# Lab notebook: a nanobody against a plant RNA-binding domain

The target is the DRBM domain of Double-stranded RNA-binding protein 2 from *Arabidopsis thaliana*.

Target sequence: VYKNLLQEIAQRVGAPLPRYTTFRSGLGHQPVFTGTVELAGITFTGDPAKNKKQAEKNAAMAAWSSLKQ

Starting nanobody, numbered sequentially along the chain: QVQLQESGGGLVQAGGSLRLSCTVSGRTSPFGTIGWFRQAAGKGREFVAAMKPALEITYHTDSVKGRFTISKDSAKNTMYLQMNSLKPEDTAVYYCAHSSSRRKPRRAEAYDNWGQGTQVTVSS

Backbone model:
């Protein structure tokens, strides 16, 4: 849902599609993933997640929440 | 560099309707906000409504919810404020403004560029 919203926003403002990056952290066999999304030159960081897919969703949600303010 | 021009003000009887226009020229921020404020005689500027066009979201002060609607025409770089069920207390000079900031859209301090204003007078 939020990833689609960011894509629509990018198209509306004439920016490239949102670009996601994830990185792994955590101790041992309990990985933690954190995602970022770049939209129109601004980078947003999401809450940590158990996998990359959720980390990207969290980044998209953080972006929307920040822009909506 | 951003310039705004209001139009559409005038005299209208209570209960009537009026549509204000704000034509925007110059380069705006992709995540900027266009807002409407009003200033009645002897009072400060009061927030009325705002829109973040990129996000397609709008804001209204409580006293105008259900009566005023903000919209845009992207092809004409124009924002509209449709004012219905007008009351004498809506009488004011109405200003449109632009903010390149992602700060709170309800605060006049967040806006960098202002129009000249258009008078709206609602008679009883």
């Amino acid at each position: 849902v939020y990833k689609n919203l960011l894509q629509e926003i990018a198209q509306r403002v004439g920016a490239p599609l949102p670009r996601y990056t994830t990185f792994r952290s955590g101790l041992g066999h309990q990985p933690v993933f954190t995602g970022t999304v770049e939209l129109a030159g601004i980078t947003f960081t999401g809450d940590p997640a158990k996998n990359k897919k959720q980390a990207e969703k969290n980044a998209a949600m953080a972006a929307w929440s920040s822009l909506k303010q | 560099q951003v310039q705004l021009q209001e139009s559409g003000g005038g005299l209208v009887q209570a209960g009537g309707s009026l549509r204000l226009s704000c034509t925007v020229s110059g380069r705006t921020s992709p995540f900027g906000t266009i807002g409407w404020f009003r200033q009645a005689a002897g009072k400060g500027r009061e927030f009325v409504a705002a829109m973040k066009p990129a996000l397609e979201i709008t804001y209204h002060t409580d006293s105008v919810k259900g009566r005023f609607t903000i919209s845009k025409d992207s092809a004409k770089n124009t924002m509209y404020l449709q004012m219905n069920s007008l009351k004498p207390e809506d009488t004011a000079v109405y200003y449109c403004a632009h903010s390149s900031s992602r700060r709170k859209p309800r605060r006049a301090e967040a806006y960098d560029n202002w129009g000249q204003g258009t008078q709206v007078t609602v008679s009883s």

Everything below is computed, not measured: a structure prediction model supplied the structures, and its own judgement of each interface, not a laboratory assay, decided each outcome.

## CDR2 beside the target's R12 and C-terminal helix

Step 1 was the swap Y59→L, made in the starting design, which was the first parent. Predicted affinity stayed about the same, so the parent was kept. Y59 sits in CDR2, the second of the binder's three variable loops, and its side chain had hydrogen-bonded to the backbone of the target's K68, near the end of the C-terminal helix. L59 cannot form that bond and held no steady contact with the target. Nearby, the binder's K52 moved its hydrogen bond from the backbone of L67 to that of Q69, and the binder's R102 packed against L67 instead of I42. These small shifts may have offset the lost bond.

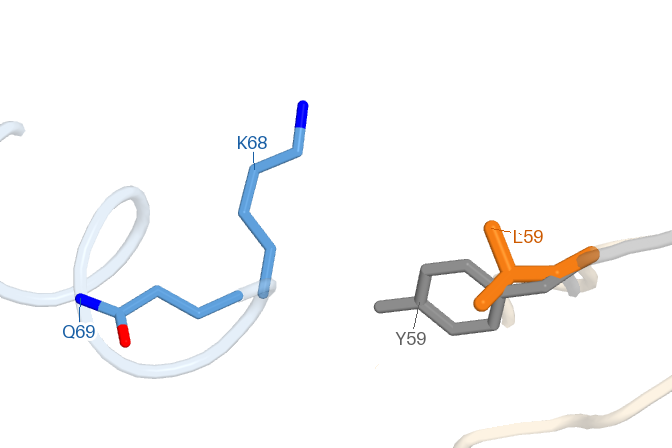
Close-up of Y59→L with the target's K68 and Q69; the old side chain is gray, the new one orange and the target's residues blue. Dashes in these pictures mark polar contacts in a single prediction; a bond that most other predictions lack is treated as absent in the text.

Step 2 was the swap A54→D, and the variant was predicted to bind worse than the parent, which stayed in place. A54 is also in CDR2, where its backbone, not its side chain, hydrogen-bonded to the target's R12 in the first helix. With D54 the model no longer placed the binder reliably, so there were no new contacts to read. An acid near an arginine might sound attractive, but aspartate is also larger than alanine, and the likeliest reason is that this close spot had little room for it.

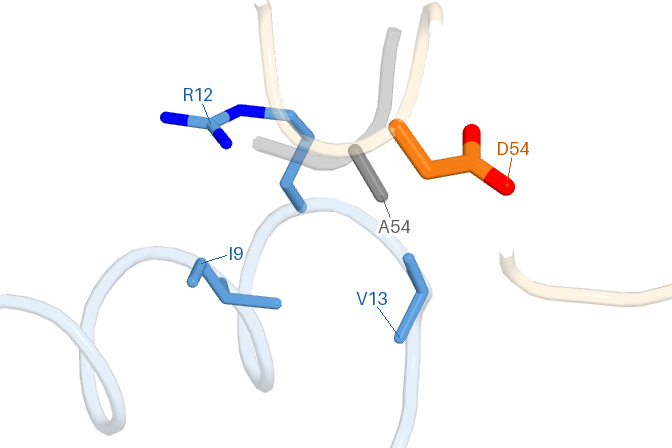
Close-up of A54→D with the target's I9, R12 and V13.

Step 3 was the swap P53→W. The modelled interaction got weaker, and the starting design remained the parent. P53 is the CDR2 residue just before A54, and it had made only a marginal contact with the target's R12. No dependable position for W53 came out of the prediction. Tryptophan is far bulkier than proline, so it may have disturbed the loop's approach, though with so little contact beforehand the cause remains uncertain.

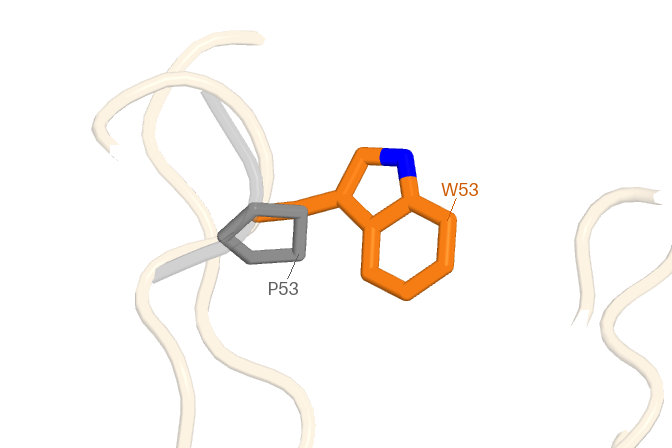
Close-up of P53→W, where no target residue is close enough to be drawn.

Step 4 was the swap A54→V, which was predicted to be harmful; the parent did not change. The residue at stake was again the small alanine whose backbone bonded to the target's R12. Valine has no charge, yet the binding pose became unreliable as it had with aspartate. What the two replacements share is size, which fits the inference that this position is cramped.

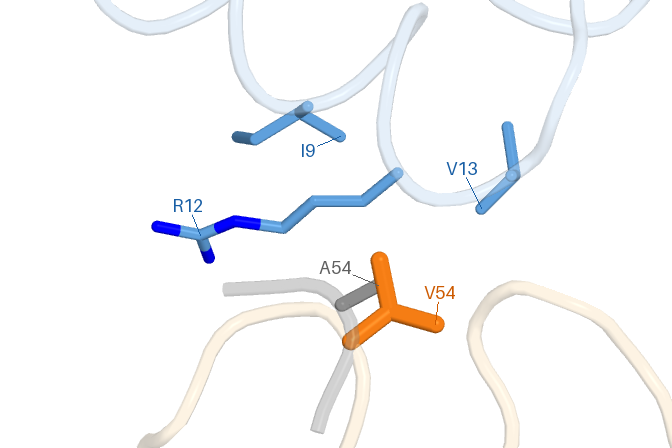
Close-up of A54→V with the target's I9, R12 and V13.

## CDR3 near the end of the target chain

Step 5 was the swap R103→S, and it was predicted to be harmless: the variant ranked level with the parent, which was retained. R103 lies in CDR3, the third variable loop, and in the parent it had come only just within reach of the target's Q69. The shorter S103 made no steady contact at all. Since the arginine had contributed so little there, trimming it probably gave up little.

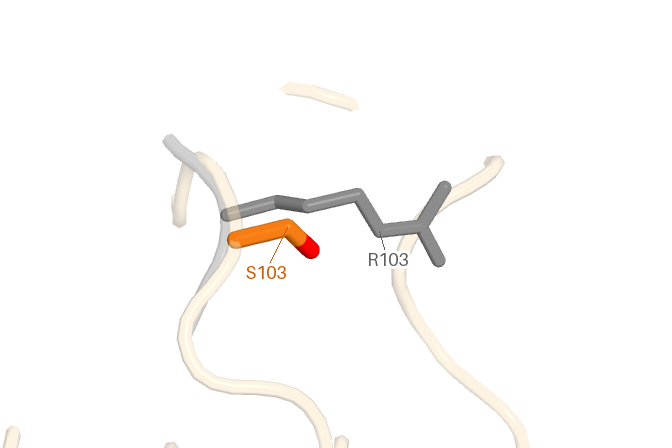
Close-up of R103→S, where no target residue is close enough to be drawn.

## The middle of CDR2

Step 6 was the swap L55→P. Predicted affinity decreased sharply, and the starting design stayed the parent. L55 is a CDR2 residue whose greasy side chain had packed on four target residues: I9 in the first helix, and W64, L67 and the carbon chain of K68 in the C-terminal helix. The model gave no trustworthy placement for P55. Proline is smaller and more rigid than leucine, so it probably could not fill the same space.

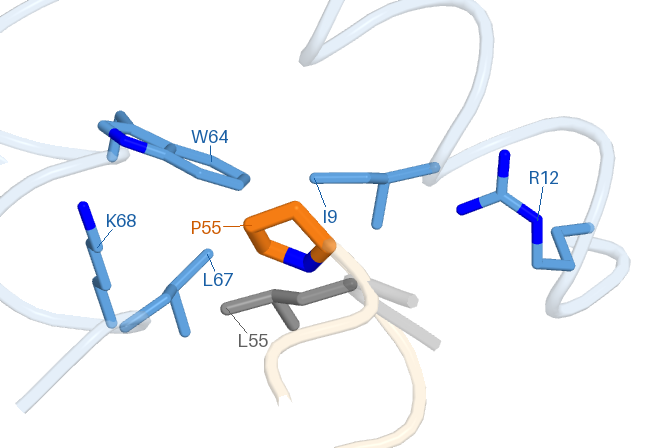
Close-up of L55→P, laid onto the earlier design's pose, with the target's I9, R12, W64, L67 and K68.

Step 7 was the swap K52→M, and the variant was predicted to bind far worse, leaving the parent unchanged. K52, near the start of CDR2, had used its side chain to hydrogen-bond to the backbone of the target's L67. Methionine is also long and flexible, but it has no charge and cannot supply lysine's hydrogen bond. That loss is the probable reason, although no reliable pose was available to confirm it.

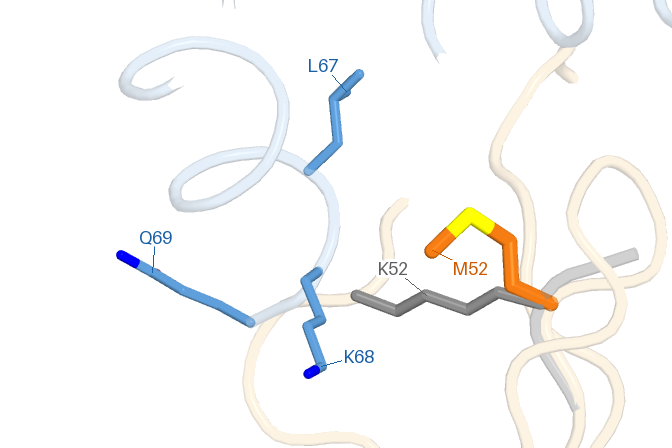
Close-up of K52→M, laid onto the earlier design's pose, with the target's L67, K68 and Q69.

Step 8 was the swap L55→Q. The modelled interaction became much weaker, so the parent was kept. This was the leucine that had nestled among I9, W64, L67 and K68 of the target. Glutamine is similar in length but polar, and it probably paid a cost for being buried against greasy neighbors. Proline had failed here through shape and glutamine perhaps through polarity; neither reproduced leucine's greasy contact, and neither gave a dependable pose.

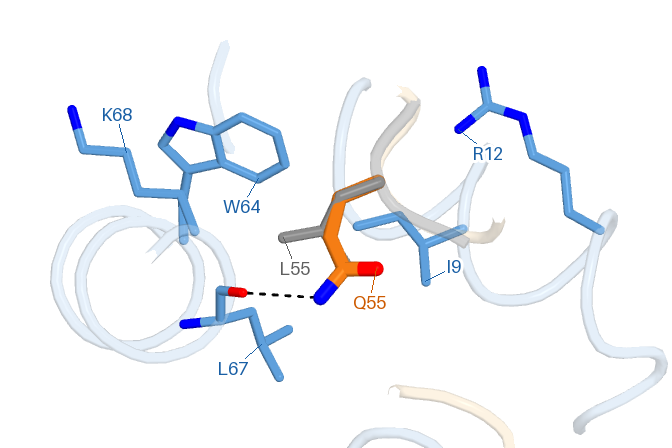
Close-up of L55→Q with the target's I9, R12, W64, L67 and K68.

Step 9 was the swap K52→W, which was predicted to be strongly harmful. The starting design therefore carried on as the parent. In place of a slim, charged side chain bonded to the backbone of the target's L67, the binder now had a large aromatic one. The prediction could not settle on a pose. Like methionine, tryptophan lacks lysine's positive charge, and its bulk may have added to the problem.

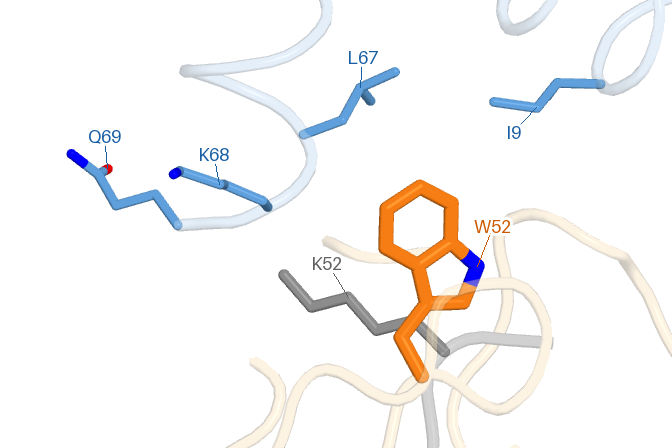
Close-up of K52→W with the target's I9, L67, K68 and Q69.

Step 10 was the swap Y59→I. Predicted binding was about the same as the parent's, and the parent was not replaced. As with leucine, the hydrogen bond from Y59 to the backbone of the target's K68 disappeared, and I59 made no steady contact of its own. K52 again shifted its hydrogen bond from the backbone of L67 to that of Q69. The tyrosine's bond therefore seemed dispensable in this parent, perhaps because K52 kept a hold on the same end of the target.

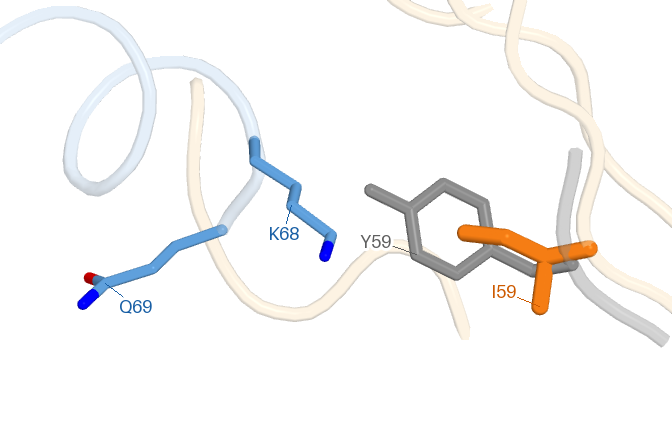
Close-up of Y59→I with the target's K68 and Q69.

## CDR1 over the target's strands, and CDR2 beside it

Step 11 was the swap F31→Y, and predicted affinity dropped a great deal; the parent stayed as it was. F31 belongs to CDR1, the first variable loop, and its ring had packed on the target's I9, L39, A40, I42 and L67, an almost wholly greasy patch. Tyrosine is nearly the same shape but carries a hydroxyl group. Placing that polar group among greasy side chains is the likely difficulty, though the variant's own pose was too uncertain to show where it went.

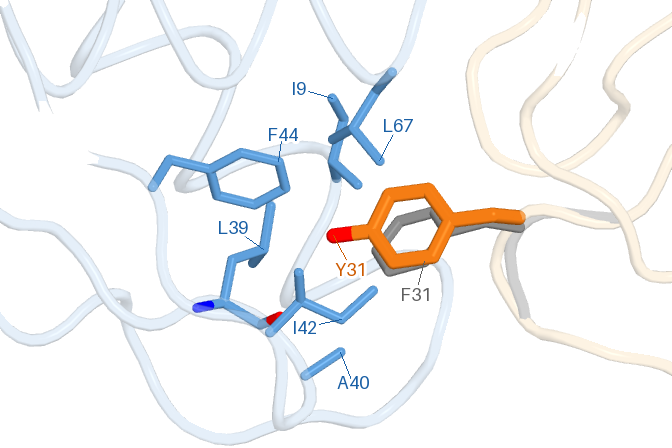
Close-up of F31→Y, laid onto the earlier design's pose, with the target's I9, L39, A40, I42, F44 and L67.

Step 12 was the swap A54→T. This variant was predicted to bind worse, and the starting design was still the parent. Threonine is a modest enlargement of alanine, with a small polar group. Even so, the model lost confidence in the pose that had let the backbone at 54 bond to the target's R12. Charged, greasy and mildly polar replacements had now all fared worse here, and all were bigger than alanine, so tight space remains the simplest inference.

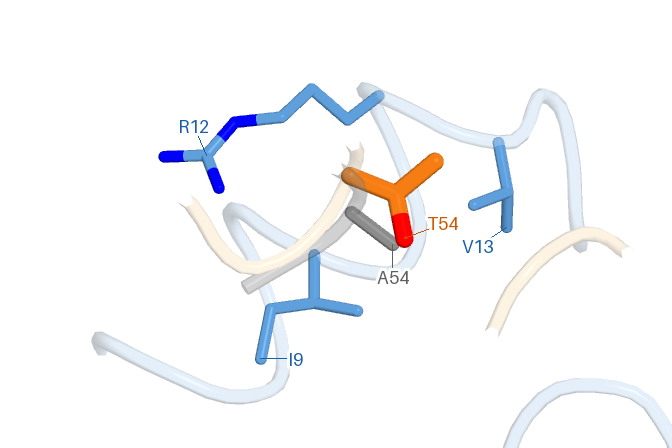
Close-up of A54→T with the target's I9, R12 and V13.

Step 13 was the swap K52→F, for which the modelled interaction was far weaker. The parent was kept. Phenylalanine could offer a flat, greasy ring but neither a positive charge nor a side-chain hydrogen bond to the backbone of the target's L67. No firm contacts could be read for F52, and the missing lysine chemistry is again the probable cause.

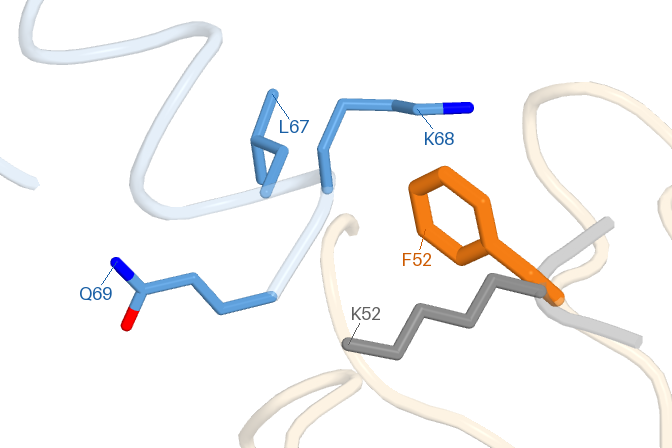
Close-up of K52→F with the target's L67, K68 and Q69.

Step 14 was the swap K52→Q, predicted to be severely harmful, so the starting design remained in use. Glutamine can form hydrogen bonds, which makes it a more searching test of lysine's role than a greasy residue. It is shorter, however, and uncharged. The result suggests that the ability to hydrogen-bond was not enough by itself near the target's L67; reach, charge or both may matter, and the unreliable pose cannot separate them.

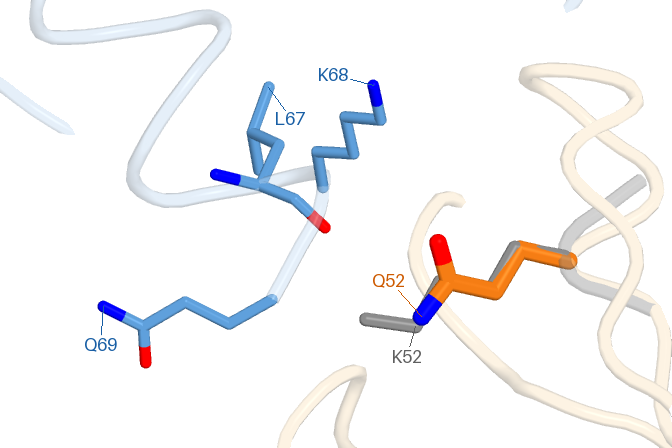
Close-up of K52→Q, laid onto the earlier design's pose, with the target's L67, K68 and Q69.

Step 15 was the swap K52→L. It was predicted to bind much worse than the parent, which was left unchanged. Leucine is greasy and shorter than lysine, and it could not replace the side-chain bond to the backbone of the target's L67. Once more the binder had no dependable placement. Loss of the charged, hydrogen-bonding side chain fits this outcome as it fits the other replacements at 52.

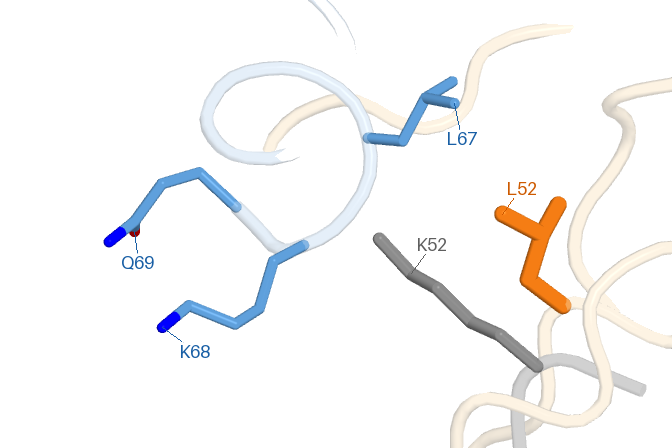
Close-up of K52→L with the target's L67, K68 and Q69.

## CDR3 and CDR1 against the target's strands

Step 16 was the swap R102→F. Predicted affinity increased, and this variant became the new parent. R102, in CDR3, had packed on the target's I42 and hydrogen-bonded to S66. F102 gave up that hydrogen bond but packed on I42, S66 and L67 together. Elsewhere, the binder's L55 lost its contact with K68. A greasy aromatic ring probably suited I42 and L67 better than a charged arginine did.

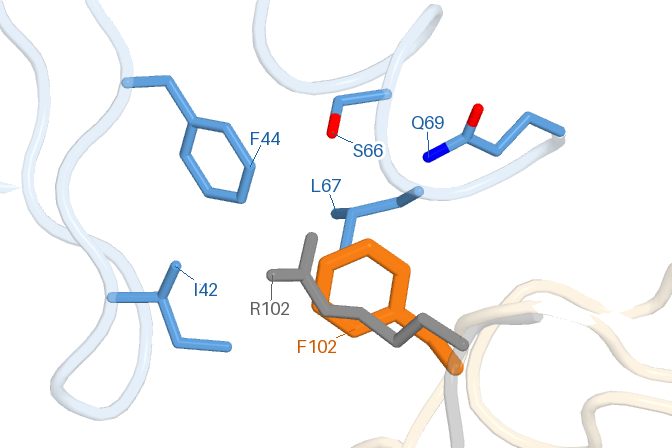
Close-up of R102→F with the target's I42, F44, S66, L67 and Q69.

Step 17 was the swap F31→L, made in the parent that already carried F102. It was predicted to bind better still, and it became the parent in turn. In CDR1, F31 had spread over I9, L39, A40, I42 and L67 of the target, whereas the smaller L31 kept only A40. Meanwhile the binder's R103 gained a hydrogen bond to the target's S66. Leucine stays greasy, unlike tyrosine, which suits this patch, but the shorter list of contacts does not explain the gain. The new bond from R103 may be part of it.

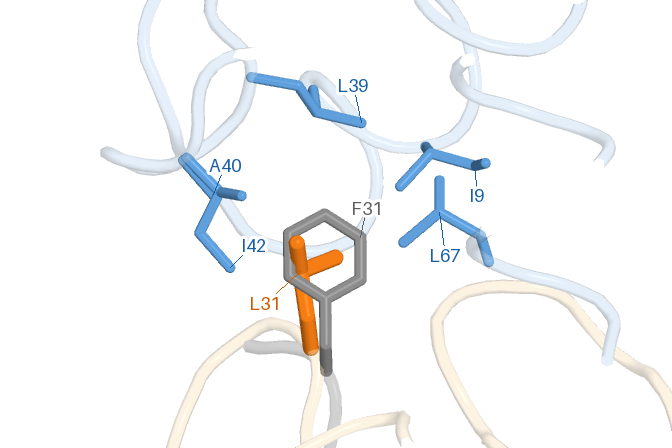
Close-up of F31→L with the target's I9, L39, A40, I42 and L67.

## CDR2 at the end of the target's C-terminal helix

Step 18 was the swap K52→Q, now made in the parent with L31 and F102. The modelled interaction again became far weaker, and the parent was retained. K52 had still been bonded through its side chain to the backbone of the target's L67, and with Q52 the pose was again unreliable. The improvements in CDR1 and CDR3 did not make up for losing lysine, which strengthens the inference that its charge and reach matter here.

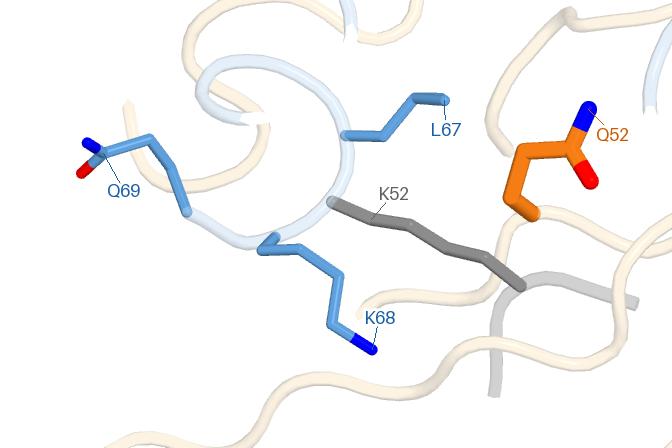
Close-up of K52→Q with the target's L67, K68 and Q69.

Step 19 was the swap Y59→R, and it was predicted to be very harmful, so the parent with L31 and F102 was kept. In this parent, Y59 had hydrogen-bonded to the backbone of both K68 and Q69 and had packed on Q69. R59 kept only the bond to the backbone of K68, while the binder's L55 regained contact with K68. Adding a positive charge close to the target's own lysine is a plausible reason for the drop; the uncharged leucine and isoleucine had been tolerated, though in an earlier parent.

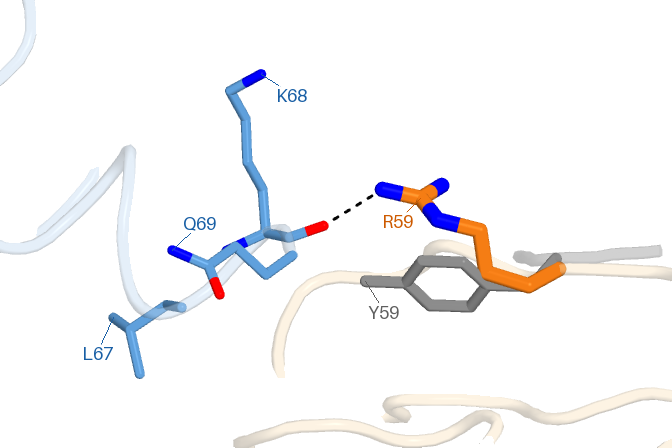
Close-up of Y59→R with the target's L67, K68 and Q69.

## What this target wants from a binder

The best design was the parent carrying R102→F and F31→L, predicted to bind far better than the starting nanobody, through an interface modelled with moderate confidence.

Final design: QVQLQESGGGLVQAGGSLRLSCTVSGRTSPLGTIGWFRQAAGKGREFVAAMKPALEITYHTDSVKGRFTISKDSAKNTMYLQMNSLKPEDTAVYYCAHSSSFRKPRRAEAYDNWGQGTQVTVSS

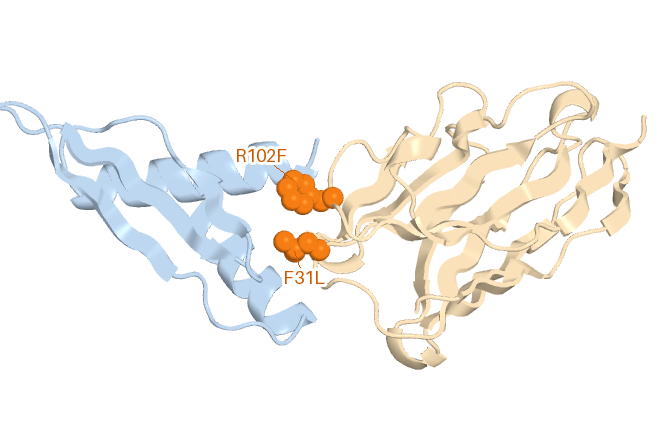
The whole final complex, with the target pale blue, the binder pale orange, and the side chains that differ from the start as orange spheres.

The predictions favor a binder that spans the target's first helix, its neighboring strands and its C-terminal helix. In CDR2, they favor lysine at 52, where every uncharged replacement was far worse, and leucine at 55, set against I9, W64 and L67. Position 54 favors alanine: all three larger residues were worse there, perhaps for lack of room beside R12. Tryptophan at 53 was also disfavored.

In CDR1, position 31 favors a greasy side chain, with leucine ahead of phenylalanine and tyrosine far behind. In CDR3, phenylalanine at 102 was favored over arginine, and in the final model it packed on I42, F44, S66 and L67. It was the only replacement tried there, so other greasy residues remain open.

Position 59 tolerated leucine and isoleucine in the starting design, but arginine was strongly disfavored in the later one; extra positive charge near K68 is best avoided. Serine at 103 was harmless at first, but that was before R103 bonded to S66, so the result may no longer hold. The binder's E56, which formed a salt bridge with R12, was never varied, nor were P30, I57 and P105. Their contacts make them reasonable to keep, but their importance is untested.